Biochemist: The target is a DUF3168 domain-containing protein from Sphingomonadaceae, and the binder is a 67-residue minibinder with three helices. Here are the two chains.
Target: MSAIHAAALDAQFNAPGSAAADYDDGLSVLPIRVILSQPDVLAGAGQQIVTATMIIDMRRSEVPSPAHSAVVRVGERDADGVLNVSASYQLVDEPLSDVEGLTWSCGAELIAP
Starting binder: SAEDEALVRRFFSEIFARGPEPYRSGRARRKVAREFFRFIDENDVDEDDAEELAEYMERFLERLARR

Predicted complex (target, then binder):
């Protein structure tokens, strides 16, 4: 893995339009950066009953092996590092790796407040 | 290499700070693509790295356009 590719990914995952999150697999909580998008990638893959309402992208360097039912709490971090959660999602479906093996795309369902 | 990393980080950060508008029209996307190739040329980025960065750029633009 090239350091130049890692730098490009870091810029992407910290840009406006990305979000702060806590990844919680029930054993530990990892502070990460995520990118949320619509599930039309899943819709374009074939026939489906869509179970995910969101696609959450995360970097393999931050989450090496996403757990099937982990919880991702998305929000904004304040100056003290505290996450102000705006939405929580439970990961569903198998995580999909990109071609380069650097990011995971995970289907997710919104957890009702 | 560390110098190249800093240049890449700065370039992408500046592009993405503009929000989603530059990525929604073909004219705006061609302008960003031109800036990318200028960046590649001005900094003598290796050809193999440039090809991989171009693929990431397209993926970035698609993700940002869908927000």
How does the starting binder sit on the target?

Structural biologist: Its position is unsettled. The model gives no placement it can trust, so I can't assign contacts to any binder residue. Everything we discuss, structures and changes in binding alike, is computed: a structure prediction model scores the interface of each variant, and nothing here is measured. This starting binder is our first template.

Biochemist: Let's begin in helix 1 with F16N, which trades a large aromatic side chain for a small polar amide. Phe16 has no dependable contacts in the template. What happens?

Structural biologist: Predicted binding is reduced, so Phe16 stays. Asn16 has no reliable contacts either. My inference is that a polar amide gives up greasy surface that Phe offers, but no contact confirms it.

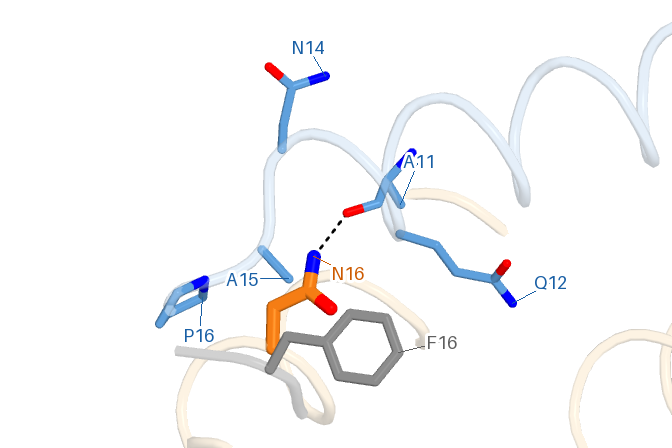
Close-up of F16N near target residues Ala11, Gln12, Asn14, Ala15 and Pro16, with the old side chain gray, the new one orange and the target blue. The close-ups each come from a single predicted structure, whose polar contacts are dashed; a bond that most other predictions lack is treated as absent in the text.

Biochemist: The next design pairs F16D with F60Y. One puts an acid in helix 1, and the other adds a hydroxyl to an aromatic ring in helix 3. Neither Phe has a contact we can trust beforehand.

Structural biologist: This pair is predicted to be deleterious, and the template is unchanged. Neither new residue gains a trustworthy contact. The negative charge of Asp16 is a plausible cause, since it replaces a hydrophobic ring, but the two replacements can't be separated.

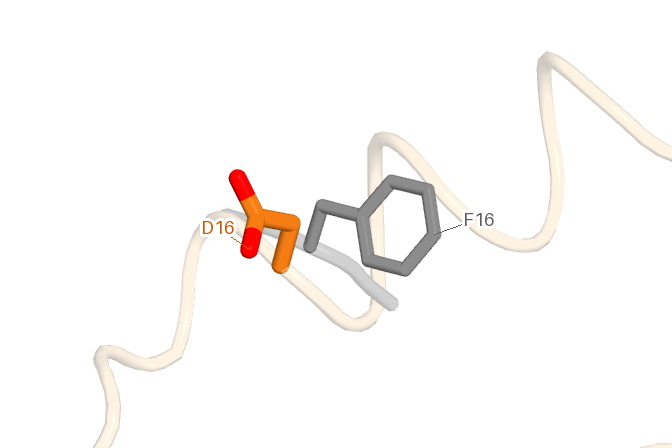
Close-up of F16D, with the old binder laid onto the new pose and no target residue close enough to be drawn.

Biochemist: What about F16M with D49T? Met16 stays hydrophobic but loses the ring, while Thr49, in the loop before helix 3, loses a charge. The old residues again have no settled partners.

Structural biologist: Computed binding goes down, and both replacements are dropped. The new residues have no settled partners either. Perhaps flexible Met is a poor substitute for a flat ring, though Thr49 could equally be responsible.

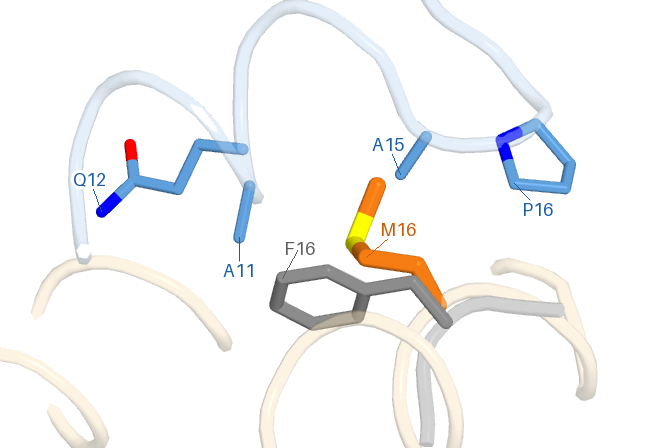
Close-up of F16M near target residues Ala11, Gln12, Ala15 and Pro16.

Biochemist: Now D4V and R9A, both in helix 1. They remove an acid and a base, neither with an assigned contact.

Structural biologist: The design is expected to be a weaker binder than the template, which stands. No contact can be assigned to Val4 or Ala9. Two charged groups are lost at once, which may matter, but nothing shows which loss counts.

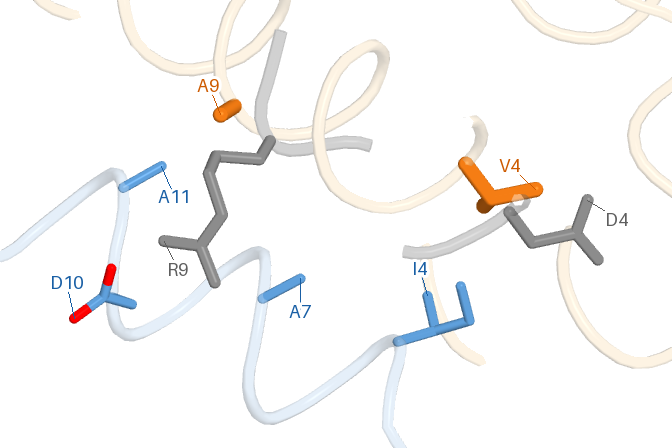
Close-up of R9A and D4V near target residues Ile4, Ala7, Asp10 and Ala11.

Biochemist: Then E5F in helix 1 with Y56N in helix 3: an acid becomes aromatic, and an aromatic becomes a polar amide. Glu5 and Tyr56 are both without reliable contacts.

Structural biologist: Predicted binding is reduced again, and neither replacement is kept. Phe5 and Asn56 show no dependable contact. The pair reverses the polarity of both positions, which may suit neither, but the blame can't be divided.

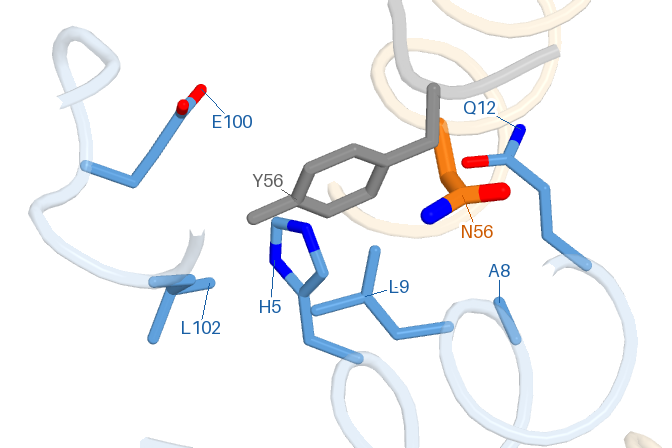
Close-up of Y56N near target residues His5, Ala8, Leu9, Gln12, Glu100 and Leu102.

Biochemist: F16R comes with L53A. The first puts a long positive side chain in helix 1, and the second trims a hydrophobic one in helix 3. Phe16 and Leu53 have no confirmed neighbours.

Structural biologist: It is predicted to be deleterious, so Phe16 and Leu53 remain. The new side chains have no confirmed neighbours. Both replacements remove hydrophobic surface, a likely cost, though it can't be assigned to one of them.

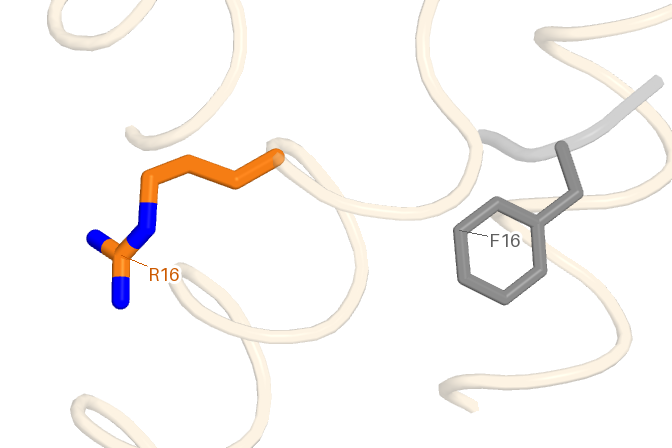
Close-up of F16R, with the old binder laid onto the new pose and no target residue close enough to be drawn.

Biochemist: D49Y is a single replacement in the loop, from a small acid to a bulky aromatic. Asp49 has no assigned partner.

Structural biologist: Computed binding goes down, and Asp49 stays. Tyr49 finds no reliable partner. Its bulk may be hard to fit in this loop, but that is only an inference.

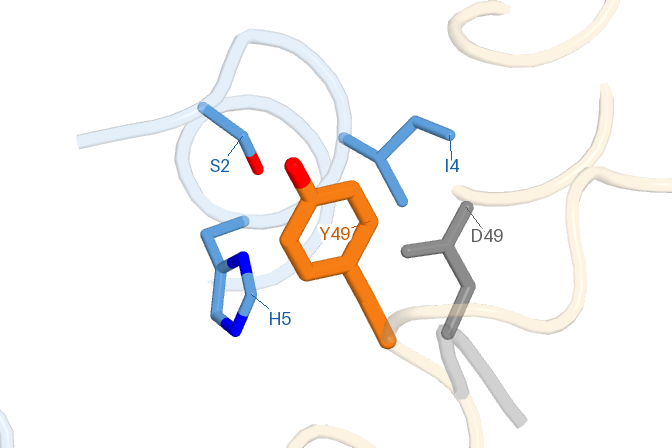
Close-up of D49Y near target residues Ser2, Ile4 and His5.

Biochemist: E5D is much gentler. It keeps the negative charge in helix 1 and shortens the side chain by one carbon. Glu5 has no trusted contact to lose.

Structural biologist: Even so, the design is expected to be a weaker binder, and the template keeps Glu5. Asp5 has no trusted contact. As the charge is the same, the shorter reach is the natural suspect.

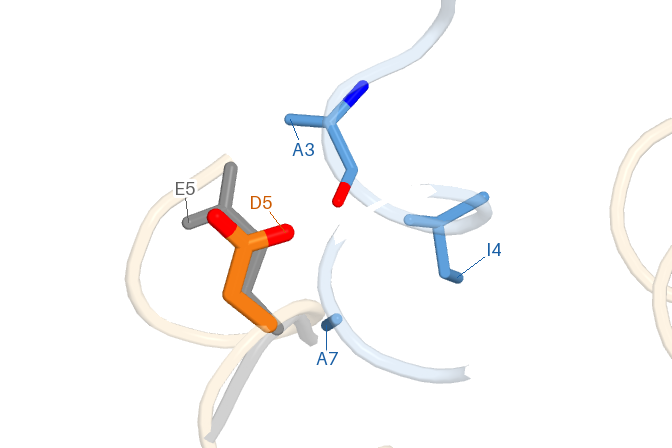
Close-up of E5D near target residues Ala3, Ile4 and Ala7.

Biochemist: V8Y, one helical turn further on, swaps a compact hydrophobic side chain for a large aromatic with a hydroxyl. Val8 has no established contact.

Structural biologist: Predicted binding is reduced, and Val8 is retained. Tyr8 establishes no contact. The extra size may crowd the helix against the target.

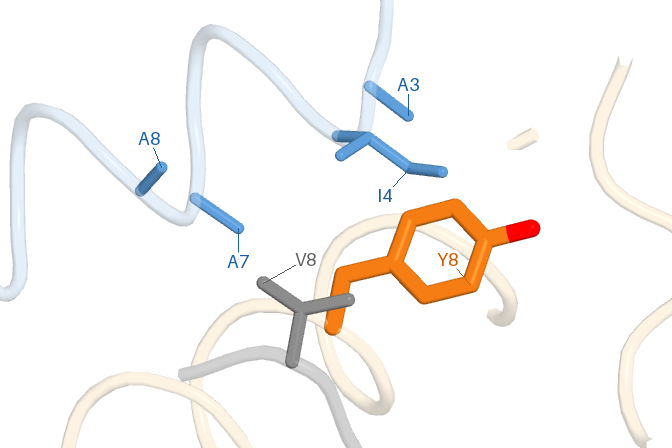
Close-up of V8Y near target residues Ala3, Ile4, Ala7 and Ala8.

Biochemist: Back to helix 3 with Y56A, which cuts Tyr56 down to a methyl group. Tyr56 still has no contact we can rely on.

Structural biologist: This one is predicted to be neutral, so the template isn't updated. Ala56 does rest against the target's His5. A small side chain seems tolerated here, but it offers little surface to gain from.

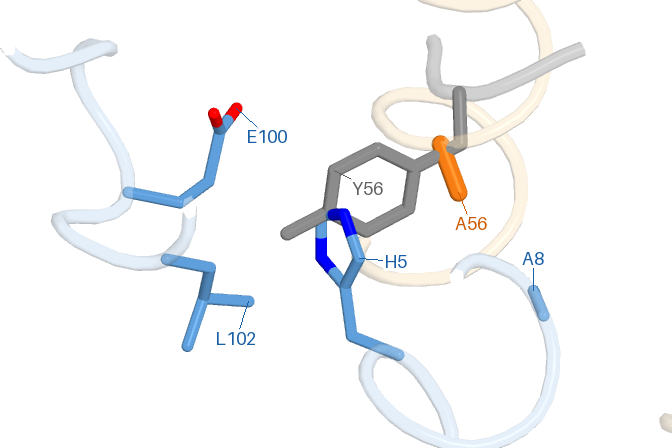
Close-up of Y56A near target residues His5, Ala8, Glu100 and Leu102.

Biochemist: Next, Y56M with R63K, both in helix 3. Met is flexible and hydrophobic, and Lys keeps the positive charge of Arg. The old pair has no dependable contacts.

Structural biologist: Predicted binding is improved, and both replacements carry forward into the template. Met56 now lies against His5 and Leu9, and its backbone hydrogen-bonds to Gln12. Lys63 contacts Asp57 and forms a salt bridge with it. Hydrophobic contact and opposite charges both make sense as contributors, but the gain belongs to the pair.

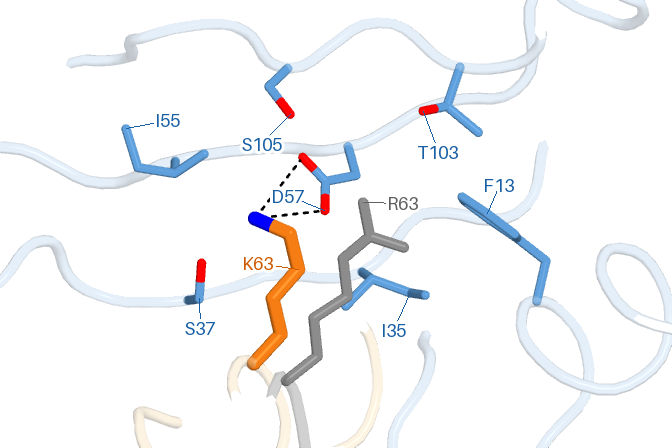
Close-up of R63K near target residues Phe13, Ile35, Ser37, Ile55, Asp57, Thr103 and Ser105.

Biochemist: On that template, D49N swaps the loop acid for a neutral amide of similar size. Asp49 now touches the target's Ile4 and His5.

Structural biologist: The design is expected to be a stronger binder, and Asn49 joins the template. Asn49 keeps His5 but leaves Ile4. Elsewhere, Phe16 gains Ala11, while the backbone hydrogen bond from Met56 to Gln12 disappears. These contacts don't clearly explain the gain; losing a charge without adding bulk may help.

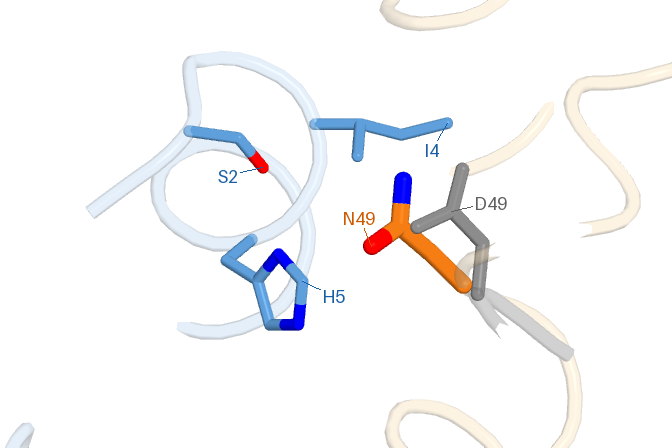
Close-up of D49N near target residues Ser2, Ile4 and His5.

Biochemist: F12Y, in the middle of helix 1, adds just a hydroxyl to the ring. Phe12 rests on the target's Ala8.

Structural biologist: Computed binding goes up by a large margin, and Tyr12 is carried forward. It keeps Ala8, adds Ala11 and Gln12, and hydrogen-bonds to Gln12. Around it, Glu5 moves from Ile4 to Ala7, Phe16 from Ala11 to Pro16, Val8 leaves Ile4 and Val45 reaches it. The likely reason is that the hydroxyl gives polar Gln12 a partner while the ring still covers the alanines.

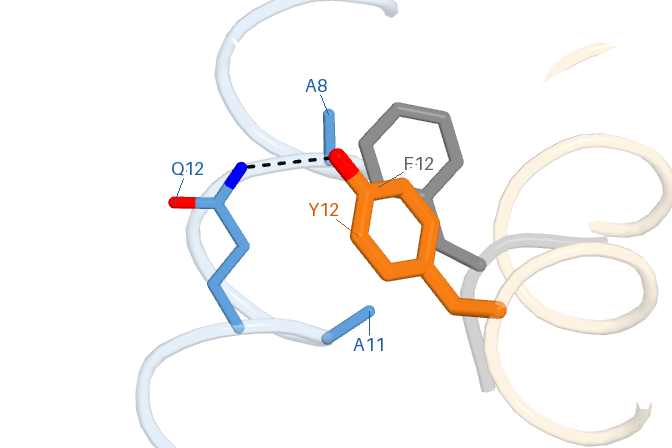
Close-up of F12Y near target residues Ala8, Ala11 and Gln12.

Biochemist: K63R restores the original Arg in helix 3. Lys63 is paired with Asp57 through a salt bridge.

Structural biologist: Predicted binding is essentially unchanged, and the template keeps Lys63. Arg63 makes the same contact and salt bridge with Asp57, and the binder's Arg66 gains one with Asp40. Either positive side chain seems able to answer that acid.

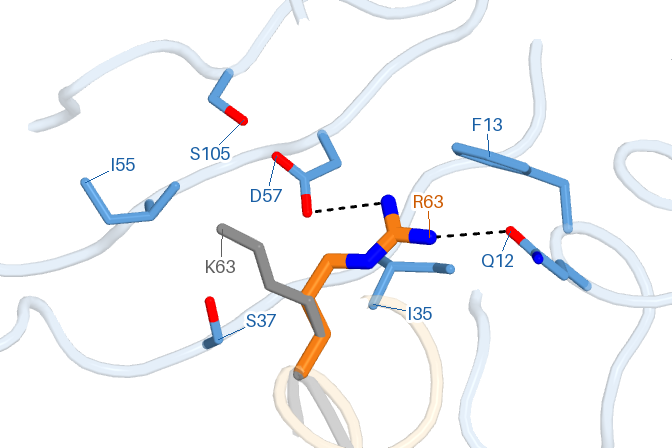
Close-up of K63R near target residues Gln12, Phe13, Ile35, Ser37, Ile55, Asp57 and Ser105.

Biochemist: L64I, next door, only moves a branch in a hydrophobic side chain. Leu64 makes slight contact with Pro16.

Structural biologist: It is predicted to be neutral, and Leu64 stays. Ile64 touches Gly17 instead, and Arg66 again pairs with Asp40. The two side chains are alike in size and greasiness, which probably explains the small effect.

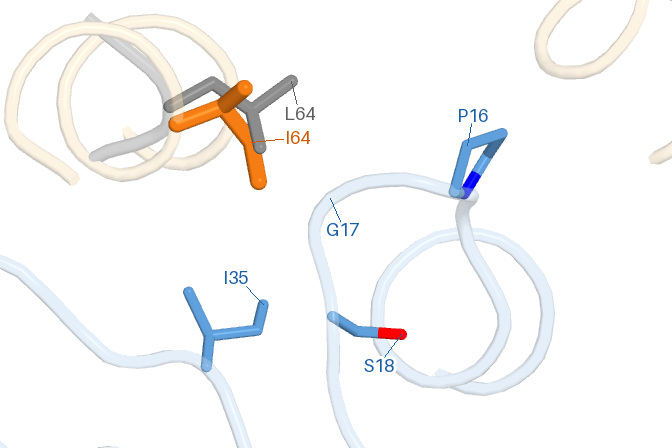
Close-up of L64I near target residues Pro16, Gly17, Ser18 and Ile35.

Biochemist: M56V replaces a long side chain with a short, branched one. Met56 touches His5, Leu9 and Glu100, and its backbone hydrogen-bonds to Gln12.

Structural biologist: The design is expected to be a far weaker binder, so Met56 remains. Val56 keeps His5, Leu9 and the backbone bond, but not Glu100. Val45 and Asp46 leave Ile4, and Asn49 leaves His5. Asp4 and Val8 reach Ile4 instead, and Tyr23 hydrogen-bonds to the backbone of Gly17. Val's shorter reach may be what unsettles the fit.

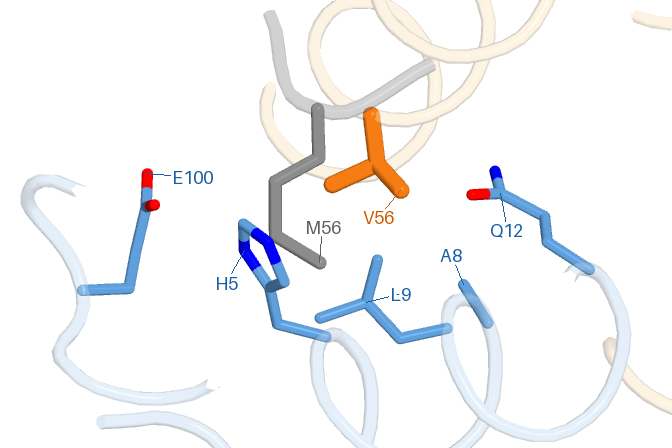
Close-up of M56V near target residues His5, Ala8, Leu9, Gln12 and Glu100.

Biochemist: Last, E5N with Y12F in helix 1. Glu5 rests on Ala3 and Ala7; Tyr12 covers Ala8, Ala11 and Gln12, with a hydrogen bond to Gln12.

Structural biologist: The pair is predicted to be strongly deleterious, and the template stands. Neither Asn5 nor Phe12 has a reliable contact. Losing the Tyr hydroxyl is a reasonable suspect, given the gain from F12Y, but Asn5 may share the blame.

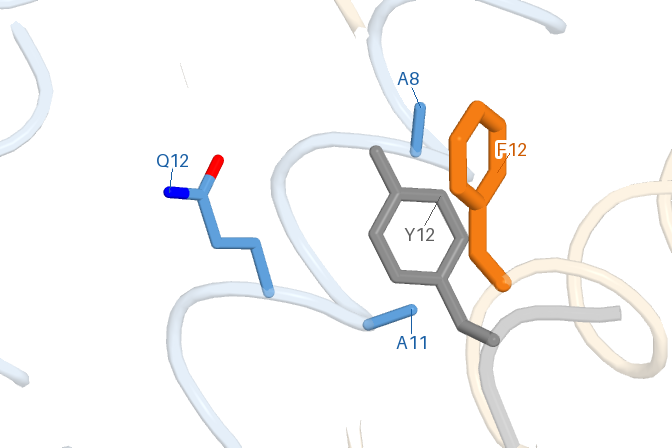
Close-up of Y12F near target residues Ala8, Ala11 and Gln12.

Biochemist: So which design finishes best?

Structural biologist: The template carrying Y56M, R63K, D49N and F12Y. It is predicted to bind far better than the start, with a confident interface.
Final binder: SAEDEALVRRFYSEIFARGPEPYRSGRARRKVAREFFRFIDENDVDEDNAEELAEMMERFLEKLARR

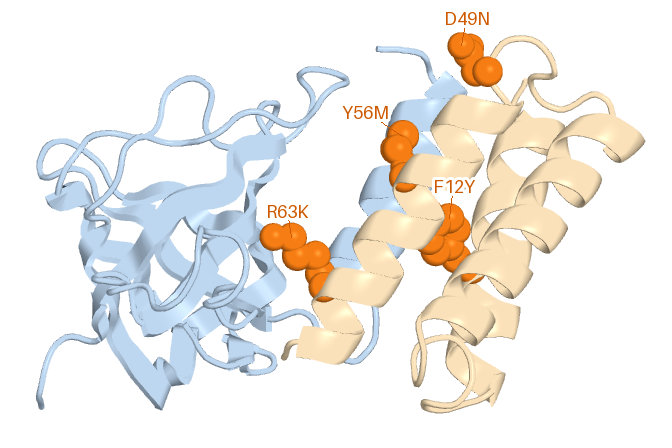
The whole final complex, with the target pale blue, the binder pale orange and the side chains that differ from the start shown as orange spheres.

Biochemist: What does this target want from a binder?

Structural biologist: The predictions favor two helices gripping the target's first helix and the loop after it. In helix 1, position 12 wants Tyr, an aromatic that can also hydrogen-bond to Gln12. Position 16 favors Phe, which lies on Ala15 and Pro16; Asn alone does worse, and Asp, Met and Arg also fail, though each came with a second change. Position 5 favors Glu over the shorter Asp, and position 8 favors compact Val over Tyr.

In helix 3, position 56 favors long, flexible Met over Val, although its original gain was shared with Lys63. Position 63 needs a positive charge facing Asp57, and Lys or Arg will do. Arg59 also forms a salt bridge with Glu100, a role no replacement tested. Position 64 accepts Leu or Ile. In the loop, position 49 favors Asn over Asp, and bulky Tyr is best avoided.

Biochemist: And what else should a designer avoid?

Structural biologist: Polar or charged side chains at position 16, and more acids near Glu100, where Glu52 and Glu55 already bring like charge close. That second point is charge reasoning, not something these designs tested.